# Refining a nanobody against a BrnT family toxin

The target is a BrnT family toxin from Alphaproteobacteria: MQIDYDHKKRDSNLEKHGVDFLVAALIFENTTLTKEDTRKDYGEQRFISLGSVDGDVYSVTHTERDGRIRIISAWKGGRKEHDEYQKHIAR

The starting binder is a nanobody of 117 residues: QLQLVESGGGLVQAGGSLRLSCTASGSTDLMGWFRQGPGKEREFVASISTRSGSTYYVDSVKGRFTISRDNAKNTLYLQMNSLKSEDTAVYYCAALPDKSTPGRLHWGKGTRVTVSS

The site has a hydrophobic patch, formed by target Ile3, Tyr5 and the helical residues Phe21, Leu22, Val23, Ala25 and Leu26. Around it lie polar target residues, including His7, Arg10, Asp11, Asp20 and Glu29. The binder meets this surface with its framework and its three variable loops, CDR1 to CDR3. Numbering runs sequentially along each chain and follows no antibody scheme.

All structures and binding effects here are computed, not measured. Each trial edits the running best, which begins as the starting design.

## The central face and CDR3

Trial 1 combines Leu30Tyr and Lys99Pro. In CDR1, Leu30 rests against target Tyr5, Phe21 and Leu22, while Lys99 in CDR3 grazes target Asp4. Will these edits let the binder engage more strongly?

No, it is predicted to bind far less strongly, and no reliable pose emerges. Tyrosine may crowd the patch, or proline may distort the loop.

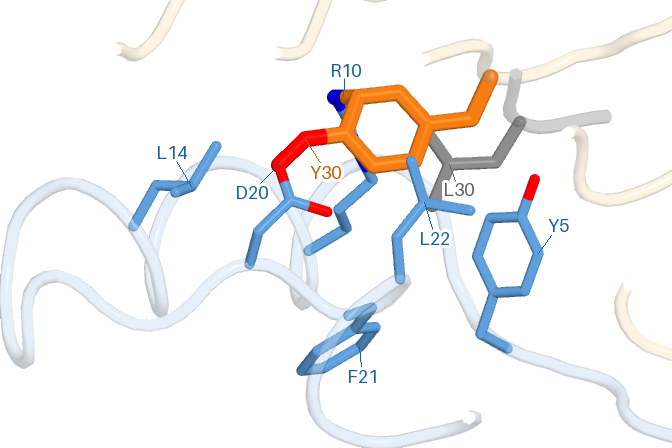
Leu30Tyr, with the old side chain gray, the new one orange, and target residues including Tyr5, Phe21 and Leu22 blue. The close-ups each come from a single predicted structure, whose polar contacts are dashed; only those that persist from model to model count as bonds in the text.

Trial 2 makes Asp29Pro and Ser47Asn. Binder Asp29 lies against target Tyr5, and Ser47, at the foot of CDR2, hydrogen-bonds to target Arg10 and Asp20. Good or bad for binding?

Very bad, by prediction, and the binder's placement becomes uncertain. Asparagine may not fit where the small hydroxyl does, though proline could also disturb CDR1.

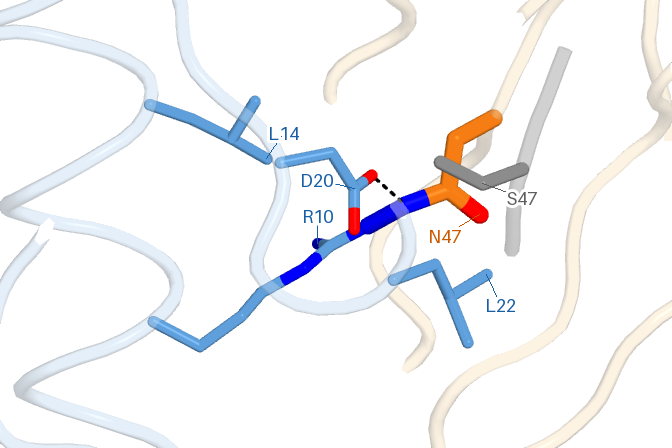
Ser47Asn beside target Arg10, Leu14, Asp20 and Leu22.

Trial 3 brings Gly32Met and Tyr56Leu. Binder Gly32 just reaches target Leu22. Tyr56, flanking CDR2, covers target Leu14 and Gly18 and hydrogen-bonds to the latter's backbone. Plainly put, does the pair help or harm?

It greatly harms predicted binding, leaving no trustworthy pose. Leucine lacks tyrosine's hydroxyl, and methionine needs room that glycine may not leave. Either could be responsible.

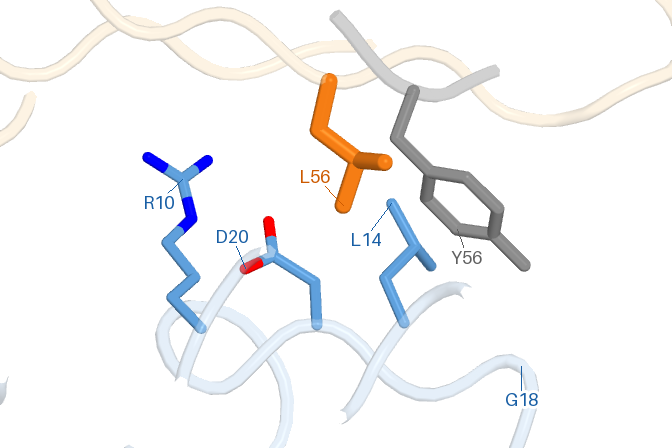
Tyr56Leu near target Leu14, Gly18 and Asp20.

Trial 4 makes Lys99Arg and Arg104Gly in CDR3, where the old residues brush target Asp4 and Met1, respectively. True or false: this costs the binder some binding?

False; it gains predicted binding and becomes the running best. Gly104 forms a backbone-to-backbone hydrogen bond with target Met1, and binder Leu105 takes over from Leu96 against target Leu22. Arg99 sits near target Arg70, hardly an obvious benefit given their like charges. Removing the long side chain at 104 may let the loop settle closer, but neither edit is tested alone.

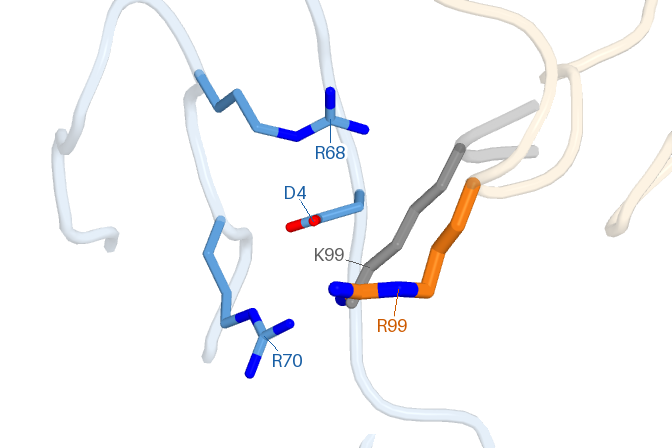
Lys99Arg with target Asp4, Arg68 and Arg70.

## CDR2 and the target's N-terminal stretch

Trial 5 combines Ser49Asp, Pro97Gly and Gly104Ser. Ser49 in CDR2 skims target Arg10, Pro97 has no lasting contact, and Gly104 holds the backbone bond to target Met1. Will the binder engage more strongly?

Yes, more strongly in the prediction, and all three edits are carried forward. Asp49 hydrogen-bonds to target Tyr5. Ser104 keeps the backbone bond and leans on target Ile3, which Gly97 only grazes. The added hold on the target's N-terminal stretch plausibly explains the gain.

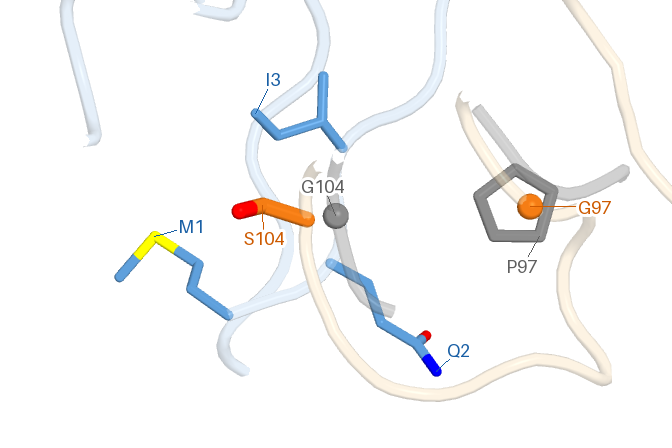
Gly104Ser and Pro97Gly alongside target Met1, Gln2 and Ile3.

Trial 6 pairs Ser54Asp with Ser104Thr. Ser54 in CDR2 hydrogen-bonds to target Arg10 and Asp11, and Ser104 meets target Met1 and Ile3. Good or bad for binding?

Bad, with a large predicted loss. Asp54 keeps a backbone bond to target Arg10 but loses serine's side-chain bonds and puts a negative charge beside target Asp11. That repulsion is a likely cause, although Thr104 also shifts its packing from target Ile3 to Met1.

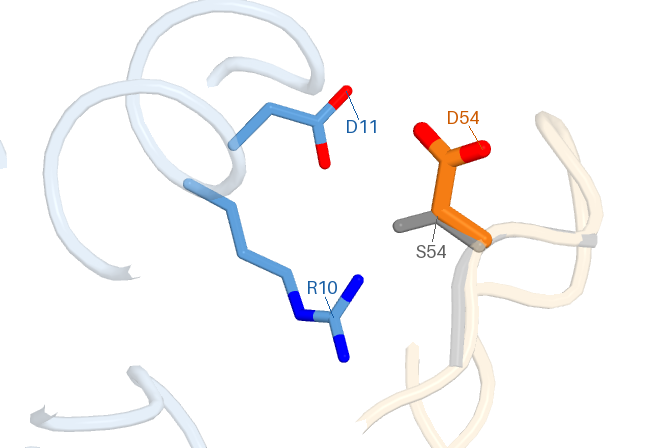
Ser54Asp next to target Arg10 and Asp11.

## The hydrophobic patch and its rim

Trial 7 makes Thr101Gln and Leu105Trp in CDR3. The backbone of Thr101 bonds to target Gln2, and Leu105 sits on target Leu26. Does this help or harm binding?

Neither, really: predicted binding is about level, and the running best stays. Gln101 keeps the backbone bond, Trp105 spreads over target Leu22, Ala25, Leu26 and Glu29, and Ser104 adds contacts with target Gln2 and Ile3. However, binder Trp107 loses its hydrogen bond to target Glu29, which may offset the gains.

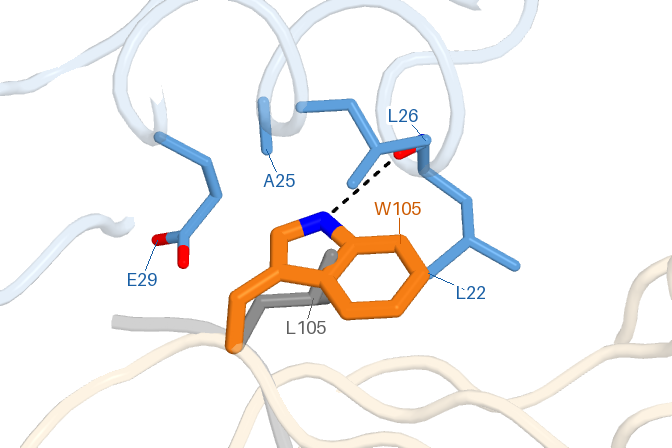
Leu105Trp with target Leu22, Ala25, Leu26 and Glu29.

Trial 8 brings Leu30Ile, Tyr56Leu and Gly97Leu. Leu30 now nestles among target Tyr5, Arg10, Phe21 and Leu22, Tyr56 covers target Leu14 and Gly18, and Gly97 brushes target Ile3. True or false: these edits cost binding?

True; much of the predicted binding is lost, and no dependable pose remains. Isoleucine branches closer to the backbone and may fit poorly, but the missing tyrosine or the bulk at 97 could matter as much.

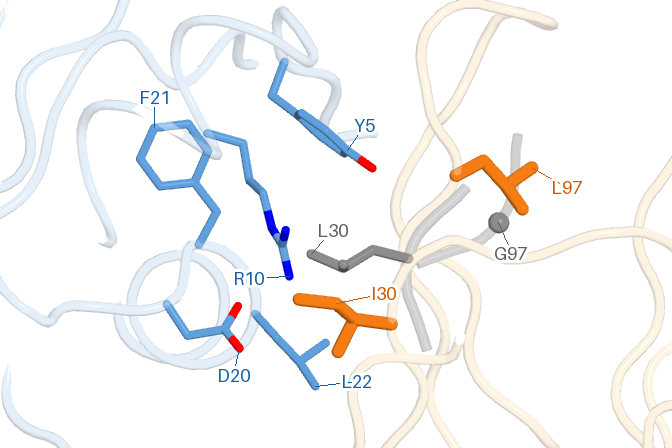
Leu30Ile and Gly97Leu, with target Tyr5, Arg10, Phe21 and Leu22.

Trial 9 pairs Tyr56Leu with Gly103Thr. Tyr56 bonds to the backbone of target Gly18, while Gly103 lightly meets target Met1 and Gln2. Will the binder engage more strongly?

No, far less strongly, as modelled. Leu56 touches target Leu14 and Asp20 but loses Gly18, and Thr103 grazes target Ile3. Binder Asp49 gains a salt bridge to target Arg10, yet framework residues Phe34, Arg42 and Phe44 each shed a contact. The tyrosine may help seat the whole face, though Gly103Thr could share the blame.

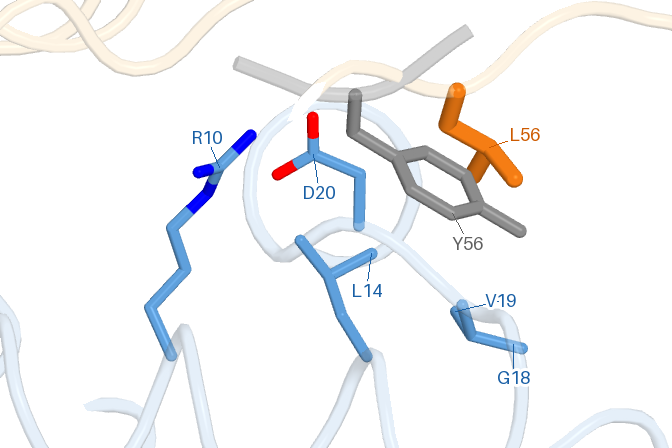
Tyr56Leu among target Arg10, Leu14, Gly18 and Asp20.

Trial 10 combines Ser47Gln, Arg99Gln and Ser104Phe. Ser47 links target Arg10 and Asp20, Arg99 lies near target Arg68, and Ser104 meets target Met1 and Ile3. Good or bad for binding?

Bad: computed binding falls steeply, and the binder cannot be placed with confidence. Crowding at 47 would agree with trial 2, but the other edits cloud that inference.

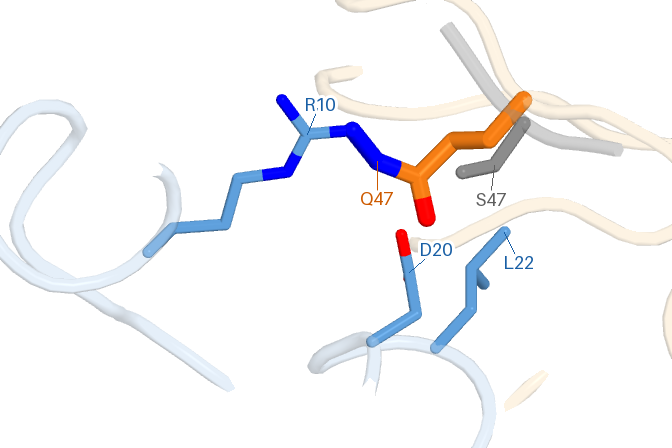
Ser47Gln beside target Arg10, Asp20 and Leu22.

## The loops at the edge of the site

Trial 11 makes Gly97Pro and Thr101Gln. Gly97 skims target Ile3, and Thr101 bonds through its backbone to target Gln2. Put simply, does the pair help or harm?

Neither, by prediction, so it is not kept. Pro97 only brushes target Gln2 and Ile3. Gln101 preserves the bond, as one might expect of a contact made by the backbone.

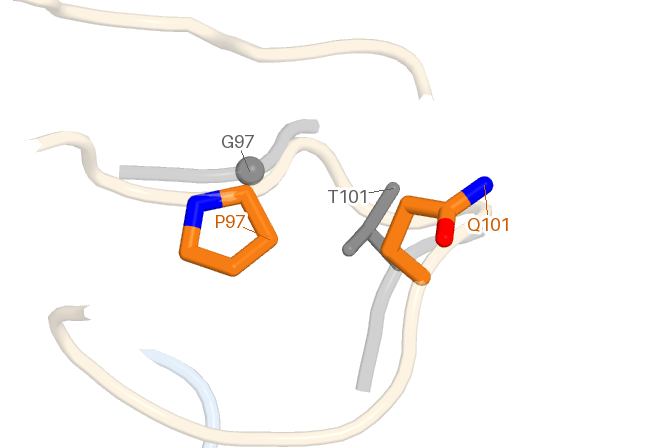
Gly97Pro and Thr101Gln, with no target residue close enough to draw.

Trial 12 brings Gly97Tyr and Arg99Glu. Gly97 is just within reach of target Ile3, and Arg99 is close to the similarly charged target Arg68. True or false: this costs binding?

True, and the predicted loss is large. Glu99 does form a salt bridge with target Arg70, but Tyr97 finds no steady partner. Binder Asp49 loses its bond to target Tyr5 and nears target Asp11, while Arg42 and Phe44 lose contacts. An attractive charge pair apparently cannot make up for disruption elsewhere.

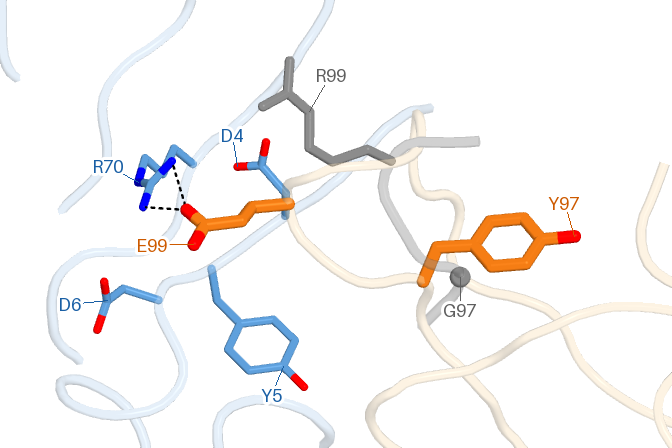
Arg99Glu and Gly97Tyr near target Asp4, Tyr5 and Arg70, with the old binder laid onto the new pose.

Trial 13 combines Arg51Glu, Asp98Gly and Ser104Gly. Arg51 grazes target His7, Asp98 has no steady contact, and Ser104 meets target Met1 and Ile3. Will the binder engage more strongly?

No, about as strongly in the prediction, and the running best stands. Glu51 lies against target His7 and hydrogen-bonds to it, while Gly104 keeps the backbone bond but gives up target Ile3. The effects may cancel.

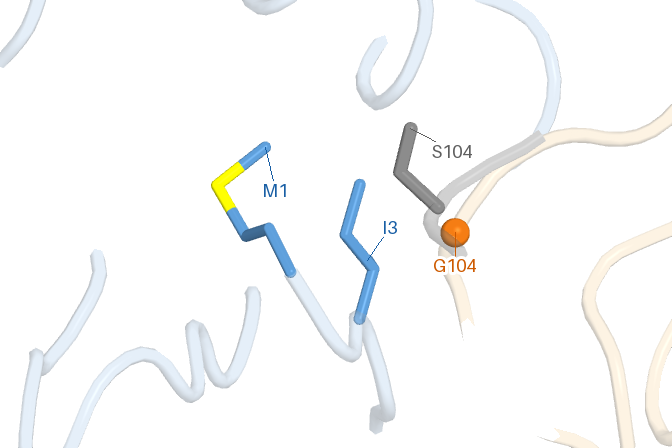
Ser104Gly beside target Met1 and Ile3.

## The core and the loops around it

Trial 14 makes Leu30Met, Ser52Gln and Ala95Met. Leu30 contacts target Tyr5, Arg10, Phe21 and Leu22, while Ser52 and Ala95 brush target His7 and Leu22, respectively. Good or bad for binding?

Very bad, as computed. Met30 misses target Phe21, Gln52 and Met95 make only glancing contacts, and binder Asp29 and Ser104 lose their backbone bonds to the target. The longer side chains may push the surfaces out of register.

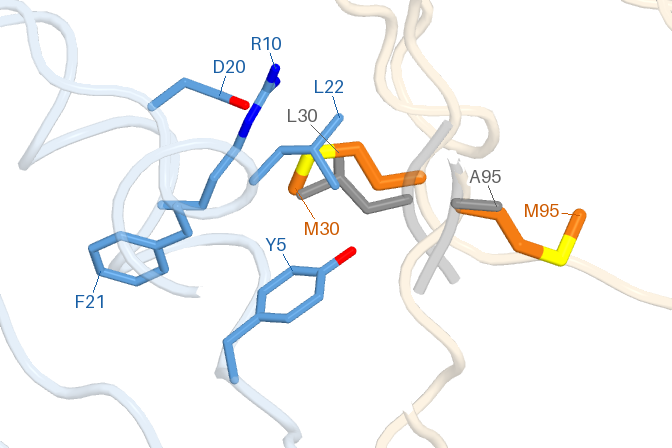
Leu30Met and Ala95Met with target Tyr5, Phe21 and Leu22.

Trial 15 pairs Asp49Tyr with Leu96Tyr. Asp49 hydrogen-bonds to target Tyr5, and Leu96 in CDR3 fits against target Ile3, Tyr5 and Ala25. Do the edits help or harm?

They harm predicted binding severely, and no credible pose results. One or both rings may be too large for the space around target Tyr5.

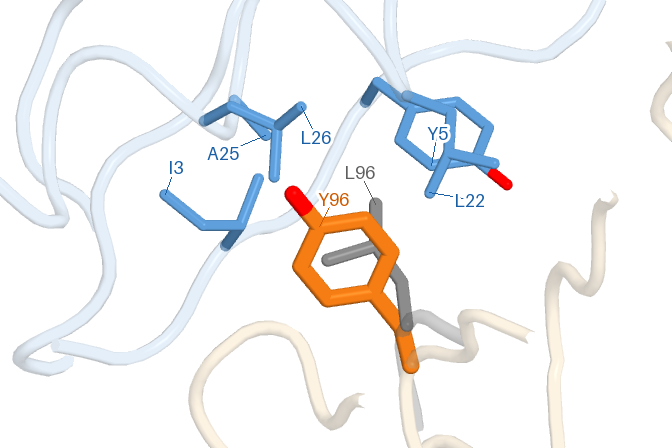
Leu96Tyr among target Ile3, Tyr5, Leu22 and Ala25.

Trial 16 brings Ser47Lys and Ser52Gln. Ser47 bonds to target Arg10 and Asp20, and Ser52 skims target His7. True or false: this costs binding?

True; predicted binding drops sharply, with the pose left in doubt. Lysine could in principle pair with target Asp20, but it is long and would bring positive charge toward target Arg10. Gln52 may also contribute.

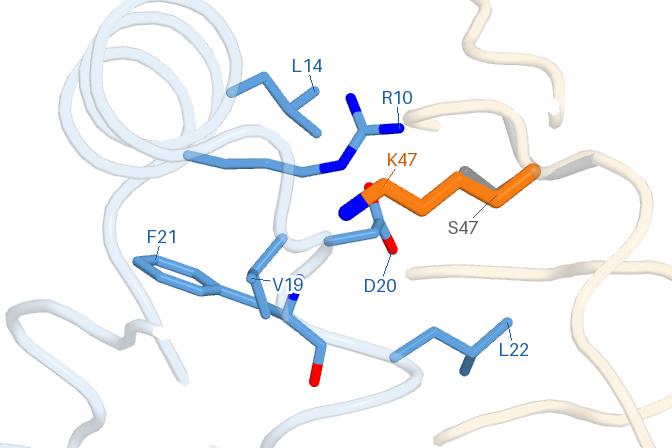
Ser47Lys near target Arg10 and Asp20, with the variant laid onto the earlier design's pose.

Trial 17 makes Gly32Tyr and Tyr56Arg. Gly32 just reaches target Leu22, and Tyr56 covers target Leu14 and Gly18. Will the binder engage more strongly?

No, it is expected to bind far less strongly, and it has no convincing pose. As in trial 3, bulk at 32 and loss of the ring at 56 are plausible causes that cannot be separated.

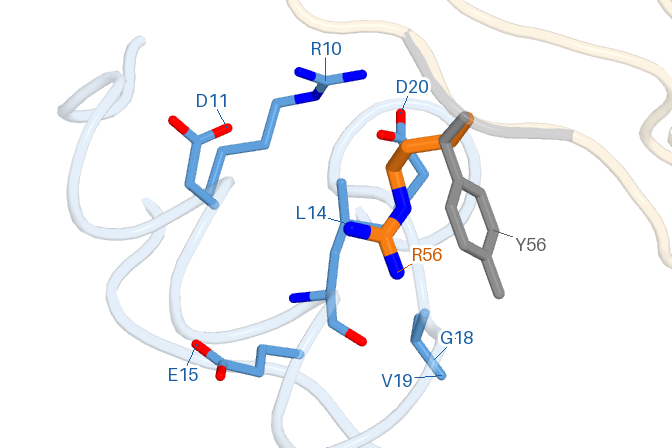
Tyr56Arg near target Arg10, Leu14 and Gly18, with the variant laid onto the earlier design's pose.

Trial 18 combines Asp49Glu and Thr50Trp in CDR2. Asp49 bonds to target Tyr5, and Thr50 has no lasting contact. Good or bad for binding?

Neither good nor bad in the prediction, so the edits are dropped. Glu49 bonds to target Tyr5 and His7 and forms a salt bridge with target Arg10, while Trp50 finds no partner. Glu49 also approaches target Asp11, and binder Ser54 loses its backbone bond to target Arg10, perhaps erasing the benefit.

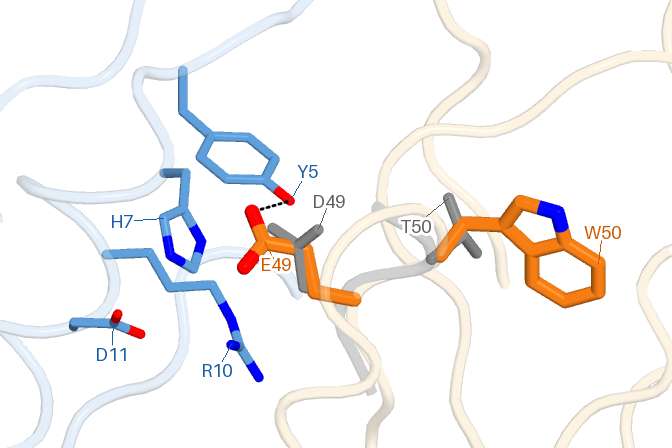
Asp49Glu and Thr50Trp with target Tyr5, His7, Arg10 and Asp11.

Trial 19 makes Gly97Pro and Asp98Gly in CDR3. Gly97 grazes target Ile3, and Asp98 has no steady partner. Plainly, does the pair help or harm?

It helps predicted binding, giving a new running best. Pro97 still only grazes target Ile3, Gly98 makes no steady contact, and Ser104 loses its backbone bond to target Met1, so the contacts do not explain the gain. Both edits appear separately in neutral trials; together they may favor a better loop shape.

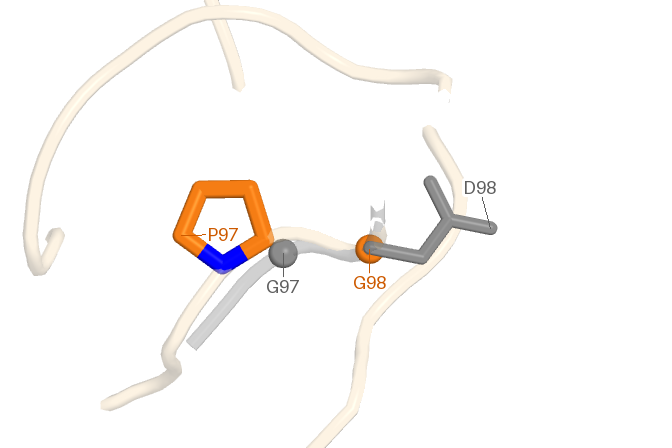
Gly97Pro and Asp98Gly, with no target residue near enough to show.

## The whole interface

The design from trial 19 is the best overall, predicted to bind far better than the start. It carries Ser49Asp, Asp98Gly, Lys99Arg and Arg104Ser, with proline restored at 97.

Its sequence is: QLQLVESGGGLVQAGGSLRLSCTASGSTDLMGWFRQGPGKEREFVASIDTRSGSTYYVDSVKGRFTISRDNAKNTLYLQMNSLKSEDTAVYYCAALPGRSTPGSLHWGKGTRVTVSS

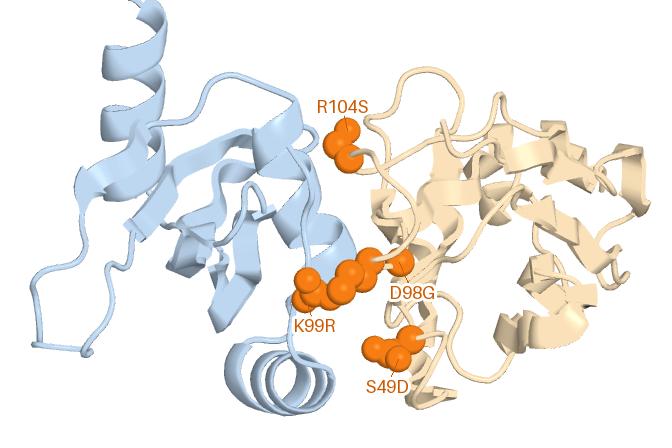
The final complex, with the target pale blue, the binder pale orange and side chains that differ from the start as orange spheres.

The predictions favor a binder that covers the hydrophobic patch with leucines at 30, 96 and 105, supported by the aromatic Phe34, Phe44 and Trp107, which no trial edits. Tryptophan appears tolerated at 105. Toward the target's Arg10, Asp11 and Asp20, they favor small hydrogen-bonding serines at 47 and 54. An acidic residue at 49 suits target Tyr5, and tyrosine at 56 suits target Leu14 and Gly18. In CDR3, they favor Pro97 followed by Gly98, and a small residue at 104.

Because the edits come in groups, the cautions are inferences: avoid bulk at binder positions 32, 47 and 96, replacements for Leu30 or Tyr56, and negative charge at 54. Extra contacts and salt bridges bring no predicted gain in several trials where existing hydrogen bonds give way, so each edit is best judged across the whole interface.